Mutating a nanobody against an Entomospira thioredoxin family protein

The nanobody covered a patch of an Entomospira thioredoxin family protein where a helix, a connecting loop and a beta strand lay together. All structures here were models, so every effect on binding is a prediction rather than a measurement.

Target sequence: MRITILGTGSTYCLALQEQIENILTRHQRAARINIENDMDTIATYDVNITPAIVRNGVLVYDKGYPISMEQLERILLG

Starting nanobody: QVQLVESGGGLVQAGGSLRLSCAASGFTLRSADTYWYRQAPGKEREWVAAIEPGDGSTRYADSVKGRFTISRDNAKNTVYLQMNSLKPEDTAVYYCNVKRKLSPGNKEIYWGQGTQVTVSA

Predicted complex (target, then binder):
Amino acid sequence: MRITILGTGSTYCLALQEQIENILTRHQRAARINIENDMDTIATYDVNITPAIVRNGVLVYDKGYPISMEQLERILLG
Amino acid sequence: QVQLVESGGGLVQAGGSLRLSCAASGFTLRSADTYWYRQAPGKEREWVAAIEPGDGSTRYADSVKGRFTISRDNAKNTVYLQMNSLKPEDTAVYYCNVKRKLSPGNKEIYWGQGTQVTVSA
Repeated sequence: MRITILGTGSTYCLALQEQIENILTRHQRAARINIENDMDTIATYDVNITPAIVRNGVLVYDKGYPISMEQLERILLG
Repeated sequence: QVQLVESGGGLVQAGGSLRLSCAASGFTLRSADTYWYRQAPGKEREWVAAIEPGDGSTRYADSVKGRFTISRDNAKNTVYLQMNSLKPEDTAVYYCNVKRKLSPGNKEIYWGQGTQVTVSA
């Protein structure tokens, strides 16, 4: 599983990365989790609000921080 | 590419000892956080012990403190779990888990296949 957090590398992006890491660990998932902060690359996803989440190349969340634990689990595991 | 292989599980009497191994290939364990988890039948997987990269600082779950010891042999690229004073409640599949930080904002999570530990009364 590949998870990309789109954002400027802010405290919110780091907090989201840690939340994702904890969820995927709890659910016994192998993953690569990166923060993408290059503005030209972020623009290719046509997002309005950061941080946003890309799962395996597909944009799955673009409503910023915070996100509920329940919604984050659905996005990562559904 | 990356593999984690656990070994050393088996059947042991209560009060006995076992040593588990987690051998890594495709990366160097010295540069990663390594964890032992366990999962008893019908229960959620739970954290047991951790060893940090570099200097090898260790942490333990309260249920195993004083009985279990995690260590790393960098020359063999292997992490160990020495389990002493084993109890029937320690019966579980034990899993090696590795978390790598490749760069700021780049993390990876890997799991081994597990090794069975059975402690009989």

Residues are numbered sequentially along each chain, not by an antibody scheme. The nanobody's third hypervariable loop, CDR3, ran along the target strand, with Gly105, Lys107 and Ile109 hydrogen bonded, backbone to backbone, to target Ile35, Ile33 and Ala31, respectively. Its Lys99, Lys107 and Ile109 contacted the helix, while framework residues Arg45 and Trp111 met the connecting loop. Each trial mutated the best design so far, called the template.

Trial 1, K107Q, was predicted to bind far worse. Binder Lys107 had rested against target Gln17 and formed a salt bridge with Glu21. The variant could not be placed reliably, plausibly because neutral glutamine cannot supply that charge pairing.

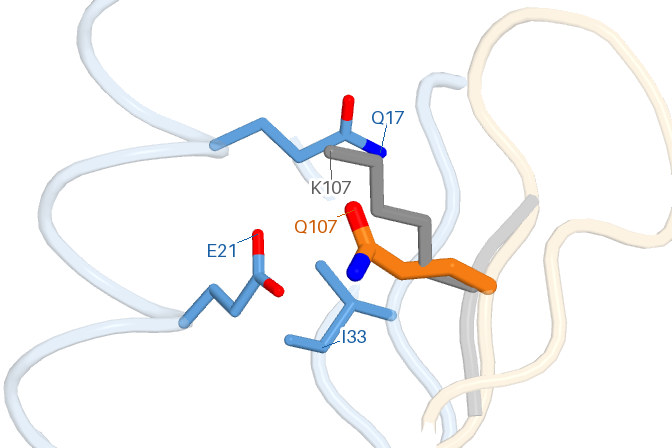
K107Q is shown with the old side chain gray, the new one orange, and target Gln17, Glu21 and Ile33 blue. Throughout, dashed lines are the polar contacts of just the one model drawn; the text goes by what most predictions agree on, which may be fewer bonds.

Trial 2, N106H+I109L, left predicted binding about the same. Binder Asn106 had only grazed the target, whereas histidine hydrogen bonded to target Asn34. Leucine kept isoleucine's contacts and also reached target Leu24. These additions brought no clear benefit, and neither mutation was kept.

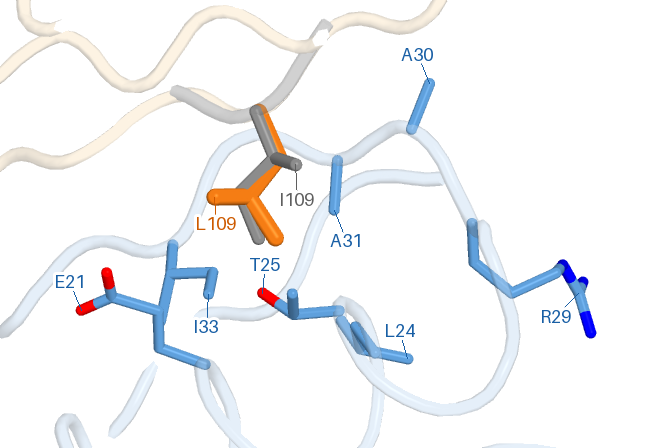
I109L is shown near target Glu21, Leu24 and Ala31.

In trial 3, N106E+I109T, predicted binding became far worse, and no dependable complex emerged. Small, polar threonine may have replaced isoleucine's packing against target Glu21 poorly, but the new negative charge at binder position 106 could also have been responsible.

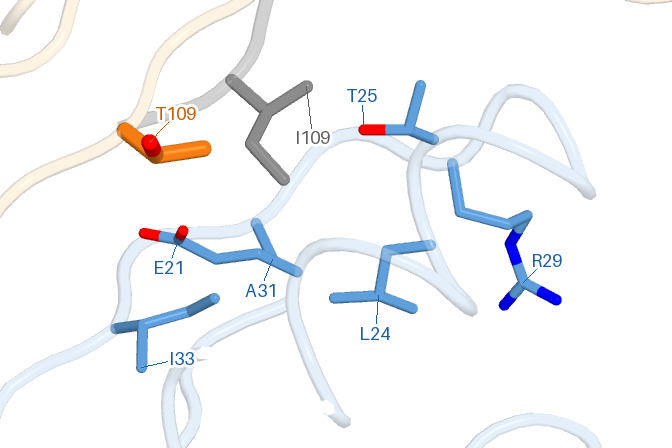
I109T is shown with target Glu21, Leu24 and Ala31.

K107P, in trial 4, was predicted to bind far worse, and its placement was uncertain. Proline lacks both the charge that paired with target Glu21 and a backbone amide hydrogen, so it probably also disturbed the strand pairing at target Ile33.

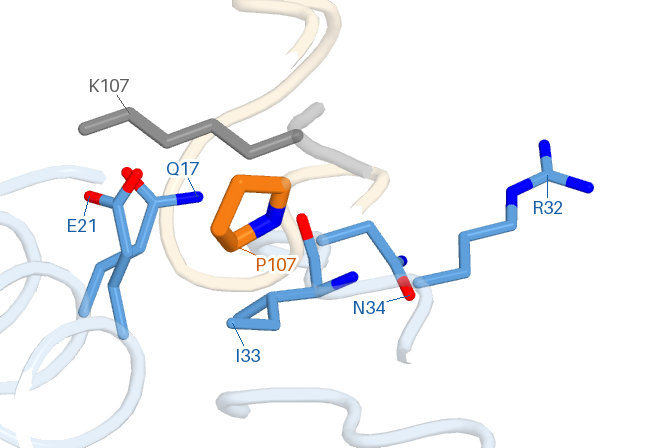
K107P is laid onto the template's pose beside target Gln17, Glu21 and Ile33.

Trial 5 combined K99Y+G105Y, with essentially no change in predicted binding. At binder position 99, tyrosine traded lysine's hydrogen bond and packing with target Thr25 for similar contacts with Glu21. Binder Tyr105 lay against target Gly9, Leu14 and Ile35 and bonded to the Gly9 backbone, but lost glycine's backbone bond to Gln17. Gains and losses may have cancelled, and the starting design remained the template.

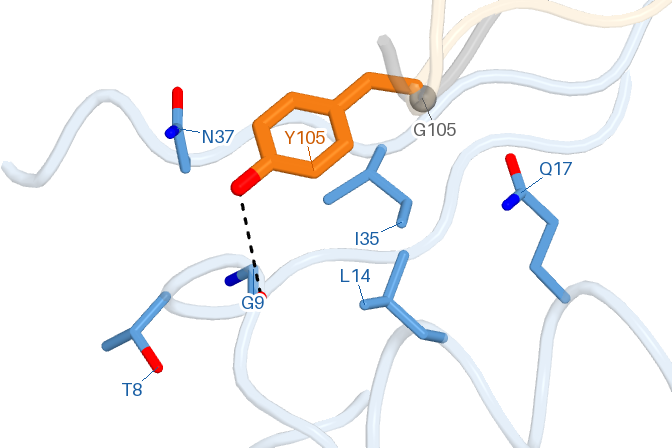
G105Y is shown among target Gly9, Leu14, Gln17 and Ile35.

Trial 6, G105T, was predicted to bind better. Threonine preserved glycine's backbone hydrogen bonds to target Gln17 and Ile35 and added packing against Ile35. A side chain here apparently covered hydrophobic surface without upsetting the strand pairing. G105T entered the template.

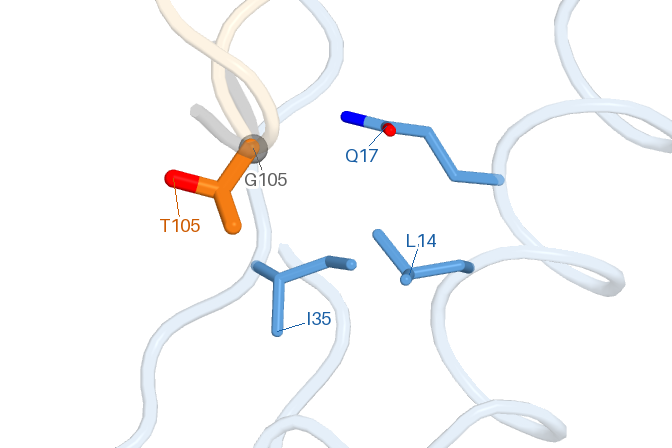
G105T is shown beside target Leu14, Gln17 and Ile35.

With N97H+I109V, trial 7 was predicted to bind far worse. Binder Asn97 had scarcely reached target Thr25; histidine packed against it and hydrogen bonded to it, while binder Lys99 lost its own bond there. The shorter valine kept the backbone bond to target Ala31 but no longer pressed against Glu21. That lost packing may have mattered, although neither mutation was tested alone.

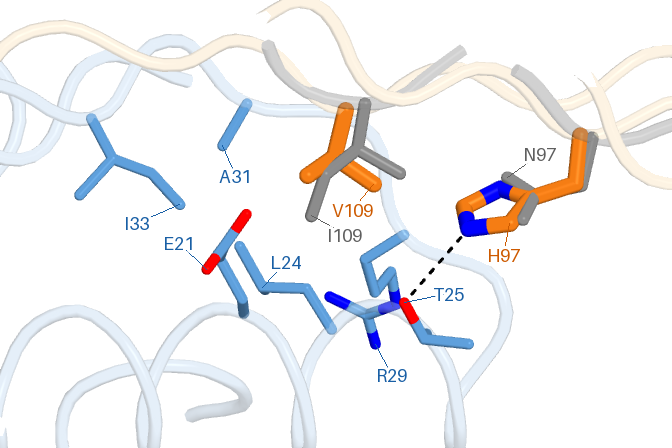
N97H+I109V is shown with target Glu21, Thr25 and Ala31.

T105N made no appreciable difference to predicted binding in trial 8. Asparagine reproduced threonine's backbone bonds and its contact with target Ile35, suggesting that the exact side chain mattered little. The template retained threonine.

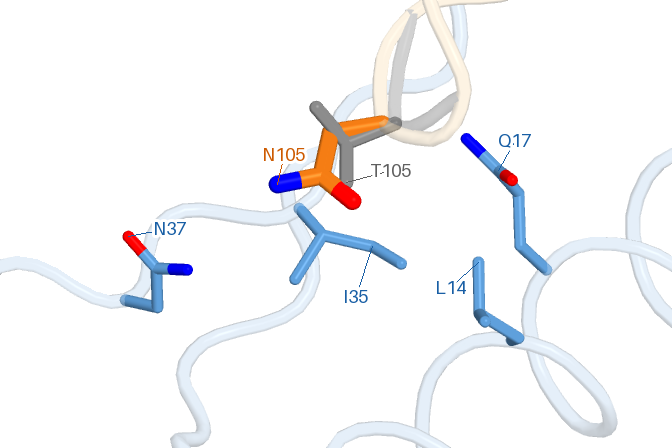
T105N is shown near target Gln17, Ile35 and Asn37.

Trial 9, E108W, was predicted to bind worse. In the template, binder Glu108 lay against target Arg32 and formed a salt bridge with it. Tryptophan kept only the packing, so its larger surface seemingly could not make up for the missing charge.

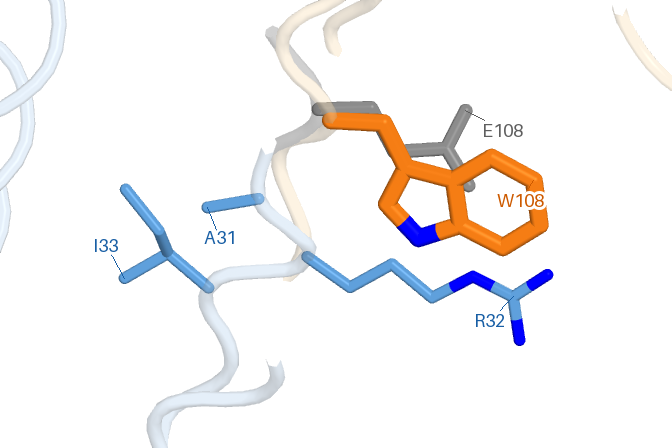
E108W is shown beside target Ala31, Arg32 and Ile33.

For K99N, trial 10, the prediction was far worse binding. Binder Lys99 had stretched across target Glu21 and Thr25, hydrogen bonding to the latter. Asparagine offered only a hydrogen bond to Glu21. Lysine's reach, and perhaps its positive charge near that glutamate, appeared to suit the helix.

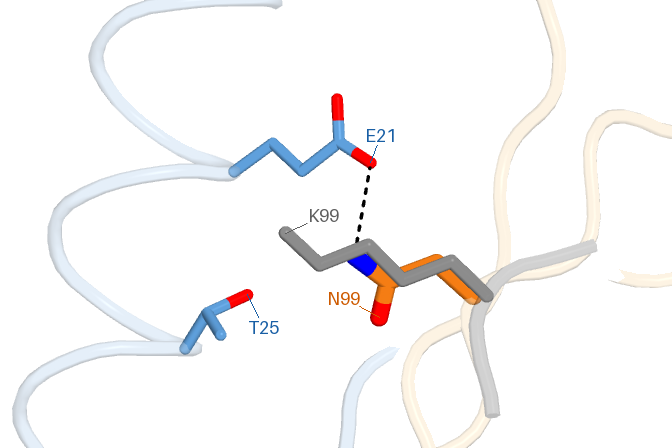
K99N is shown with target Glu21 and Thr25.

Trial 11 introduced K99Y alone and was predicted to bind far worse. Tyrosine again engaged target Glu21 at the expense of Thr25, and binder Thr105 and Lys107 lost contacts with target Gln17. The neutral result in trial 5 may therefore have reflected compensation by binder Tyr105.

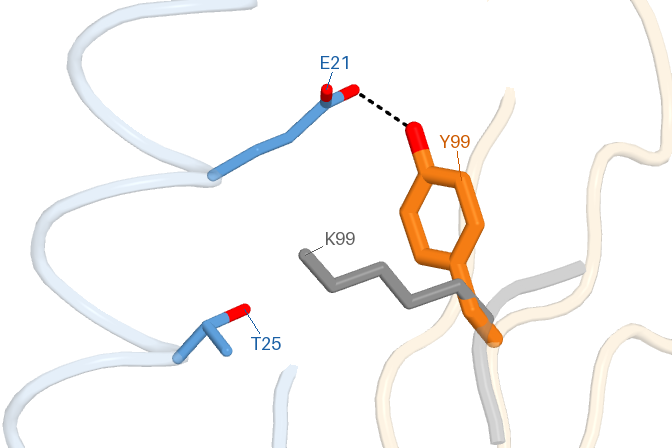
K99Y is shown with target Glu21 and Thr25.

In trial 12, K107R was predicted to bind better. Arginine retained the salt bridge to target Glu21, the backbone bond to Ile33 and the packing against Gln17, and added a hydrogen bond to Gln17. Its broad guanidinium group probably helped it serve both helix residues at once. Binder Lys99 lost its hydrogen bond to target Thr25, suggesting that this bond was dispensable. K107R joined G105T in the template.

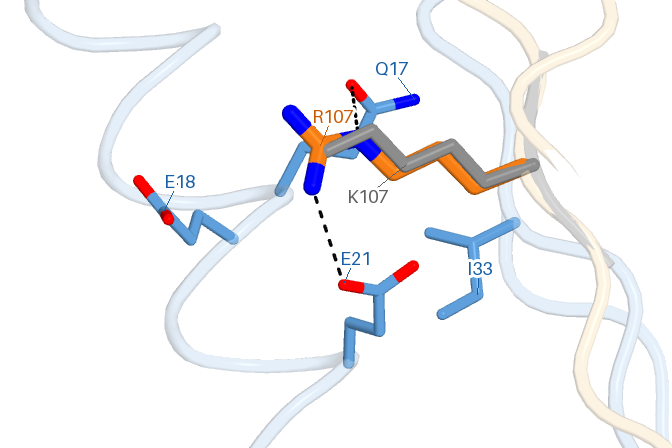
K107R is shown among target Gln17, Glu18, Glu21 and Ile33.

Trial 13, K99Y+Y110R, gave far worse predicted binding. Binder Lys99 had lain across target Glu21 and Thr25, while Tyr110 had only brushed target Ala30. The variant had no trustworthy placement, leaving no new contacts to interpret. The result echoed trial 11, but Y110R may also have contributed.

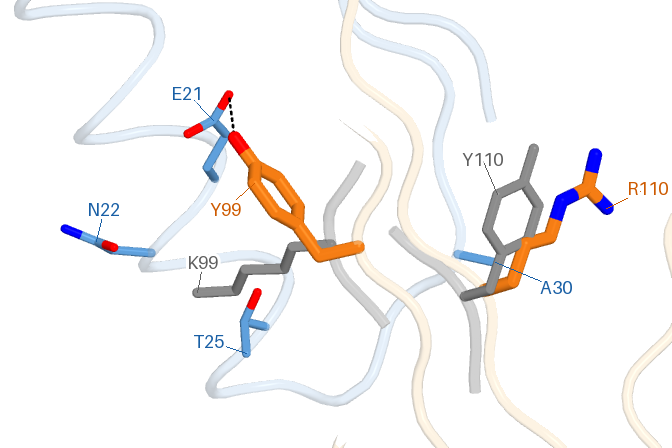
K99Y+Y110R is shown with target Glu21, Thr25 and Ala30.

Predicted binding held about steady with T105M in trial 14. Methionine kept threonine's contacts and extended to target Gly9 and Asn37. Touching these loop residues brought no evident advantage, and the template was unchanged.

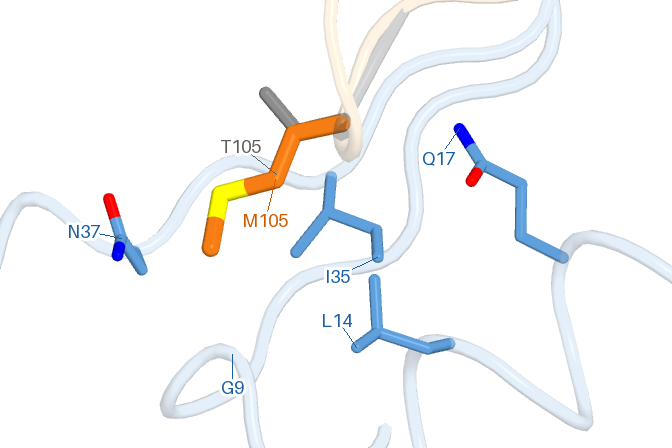
T105M is shown near target Gly9, Ile35 and Asn37.

Trial 15, R107E, was predicted to bind far worse, with no reliable bound arrangement. The mutation put a negative charge where arginine had paired with target Glu21, close to Glu18. Repulsion was a likely cause, consistent with the losses whenever binder position 107 gave up its positive charge.

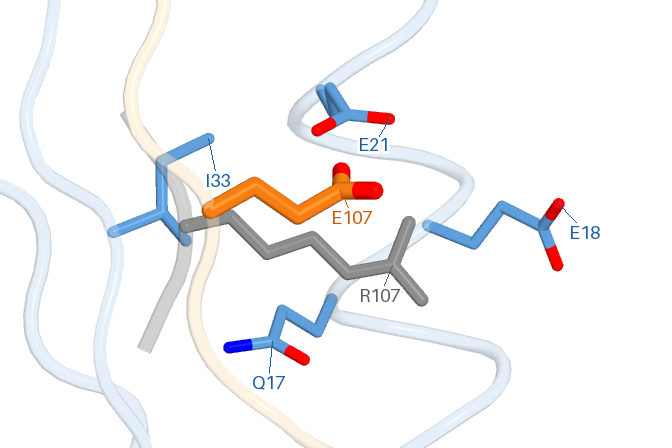
R107E is laid onto the template's pose beside target Gln17, Glu18 and Glu21.

T105M+N106V, in trial 16, was predicted to bind better. Methionine preserved the backbone bonds and rested against target Ile35 and Asn37. Valine, replacing an asparagine that made little contact, packed against target Arg32, and binder Trp111 gained a hydrogen bond to the backbone of target Arg29. Because T105M alone had been neutral on this template, the gain pointed to N106V, at least alongside methionine. Valine's preference for strand conformations may have helped. Both mutations were kept.

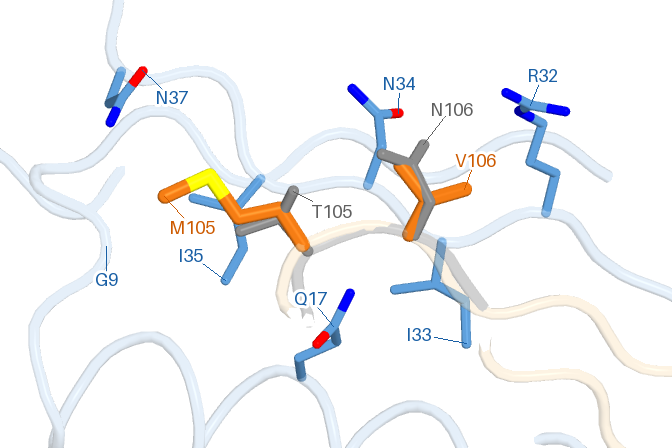
T105M+N106V is shown with target Gln17, Arg32, Ile35 and Asn37.

The best design overall carried G105M+N106V+K107R. It had a confidently modeled interface and was predicted to bind far better than the starting nanobody.

Final nanobody: QVQLVESGGGLVQAGGSLRLSCAASGFTLRSADTYWYRQAPGKEREWVAAIEPGDGSTRYADSVKGRFTISRDNAKNTVYLQMNSLKPEDTAVYYCNVKRKLSPMVREIYWGQGTQVTVSA

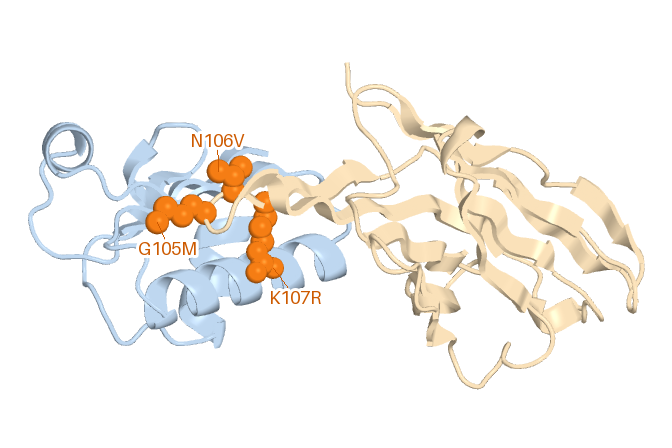
The final complex is shown with the target pale blue, the binder pale orange and the side chains changed from the start as orange spheres.

The predictions favored a binder that paired its CDR3 backbone with the target strand through positions 105, 107 and 109, while Arg45 and Trp111 covered the connecting loop. Along that stretch, they favored a side chain at 105 able to reach target Ile35, with threonine, asparagine and methionine comparable, and valine at 106, tested only beside methionine. Position 107 called for a positive charge facing target Glu21, preferably arginine, and 108 for glutamate facing target Arg32. Lysine suited position 99, across the helix. Isoleucine or leucine appeared to suit 109, though that evidence came from paired mutations. The changes to avoid were removing or reversing the charges at 107 and 108, putting proline in the paired strand, replacing Lys99 alone with asparagine or tyrosine and, less certainly, shrinking the side chain at 109.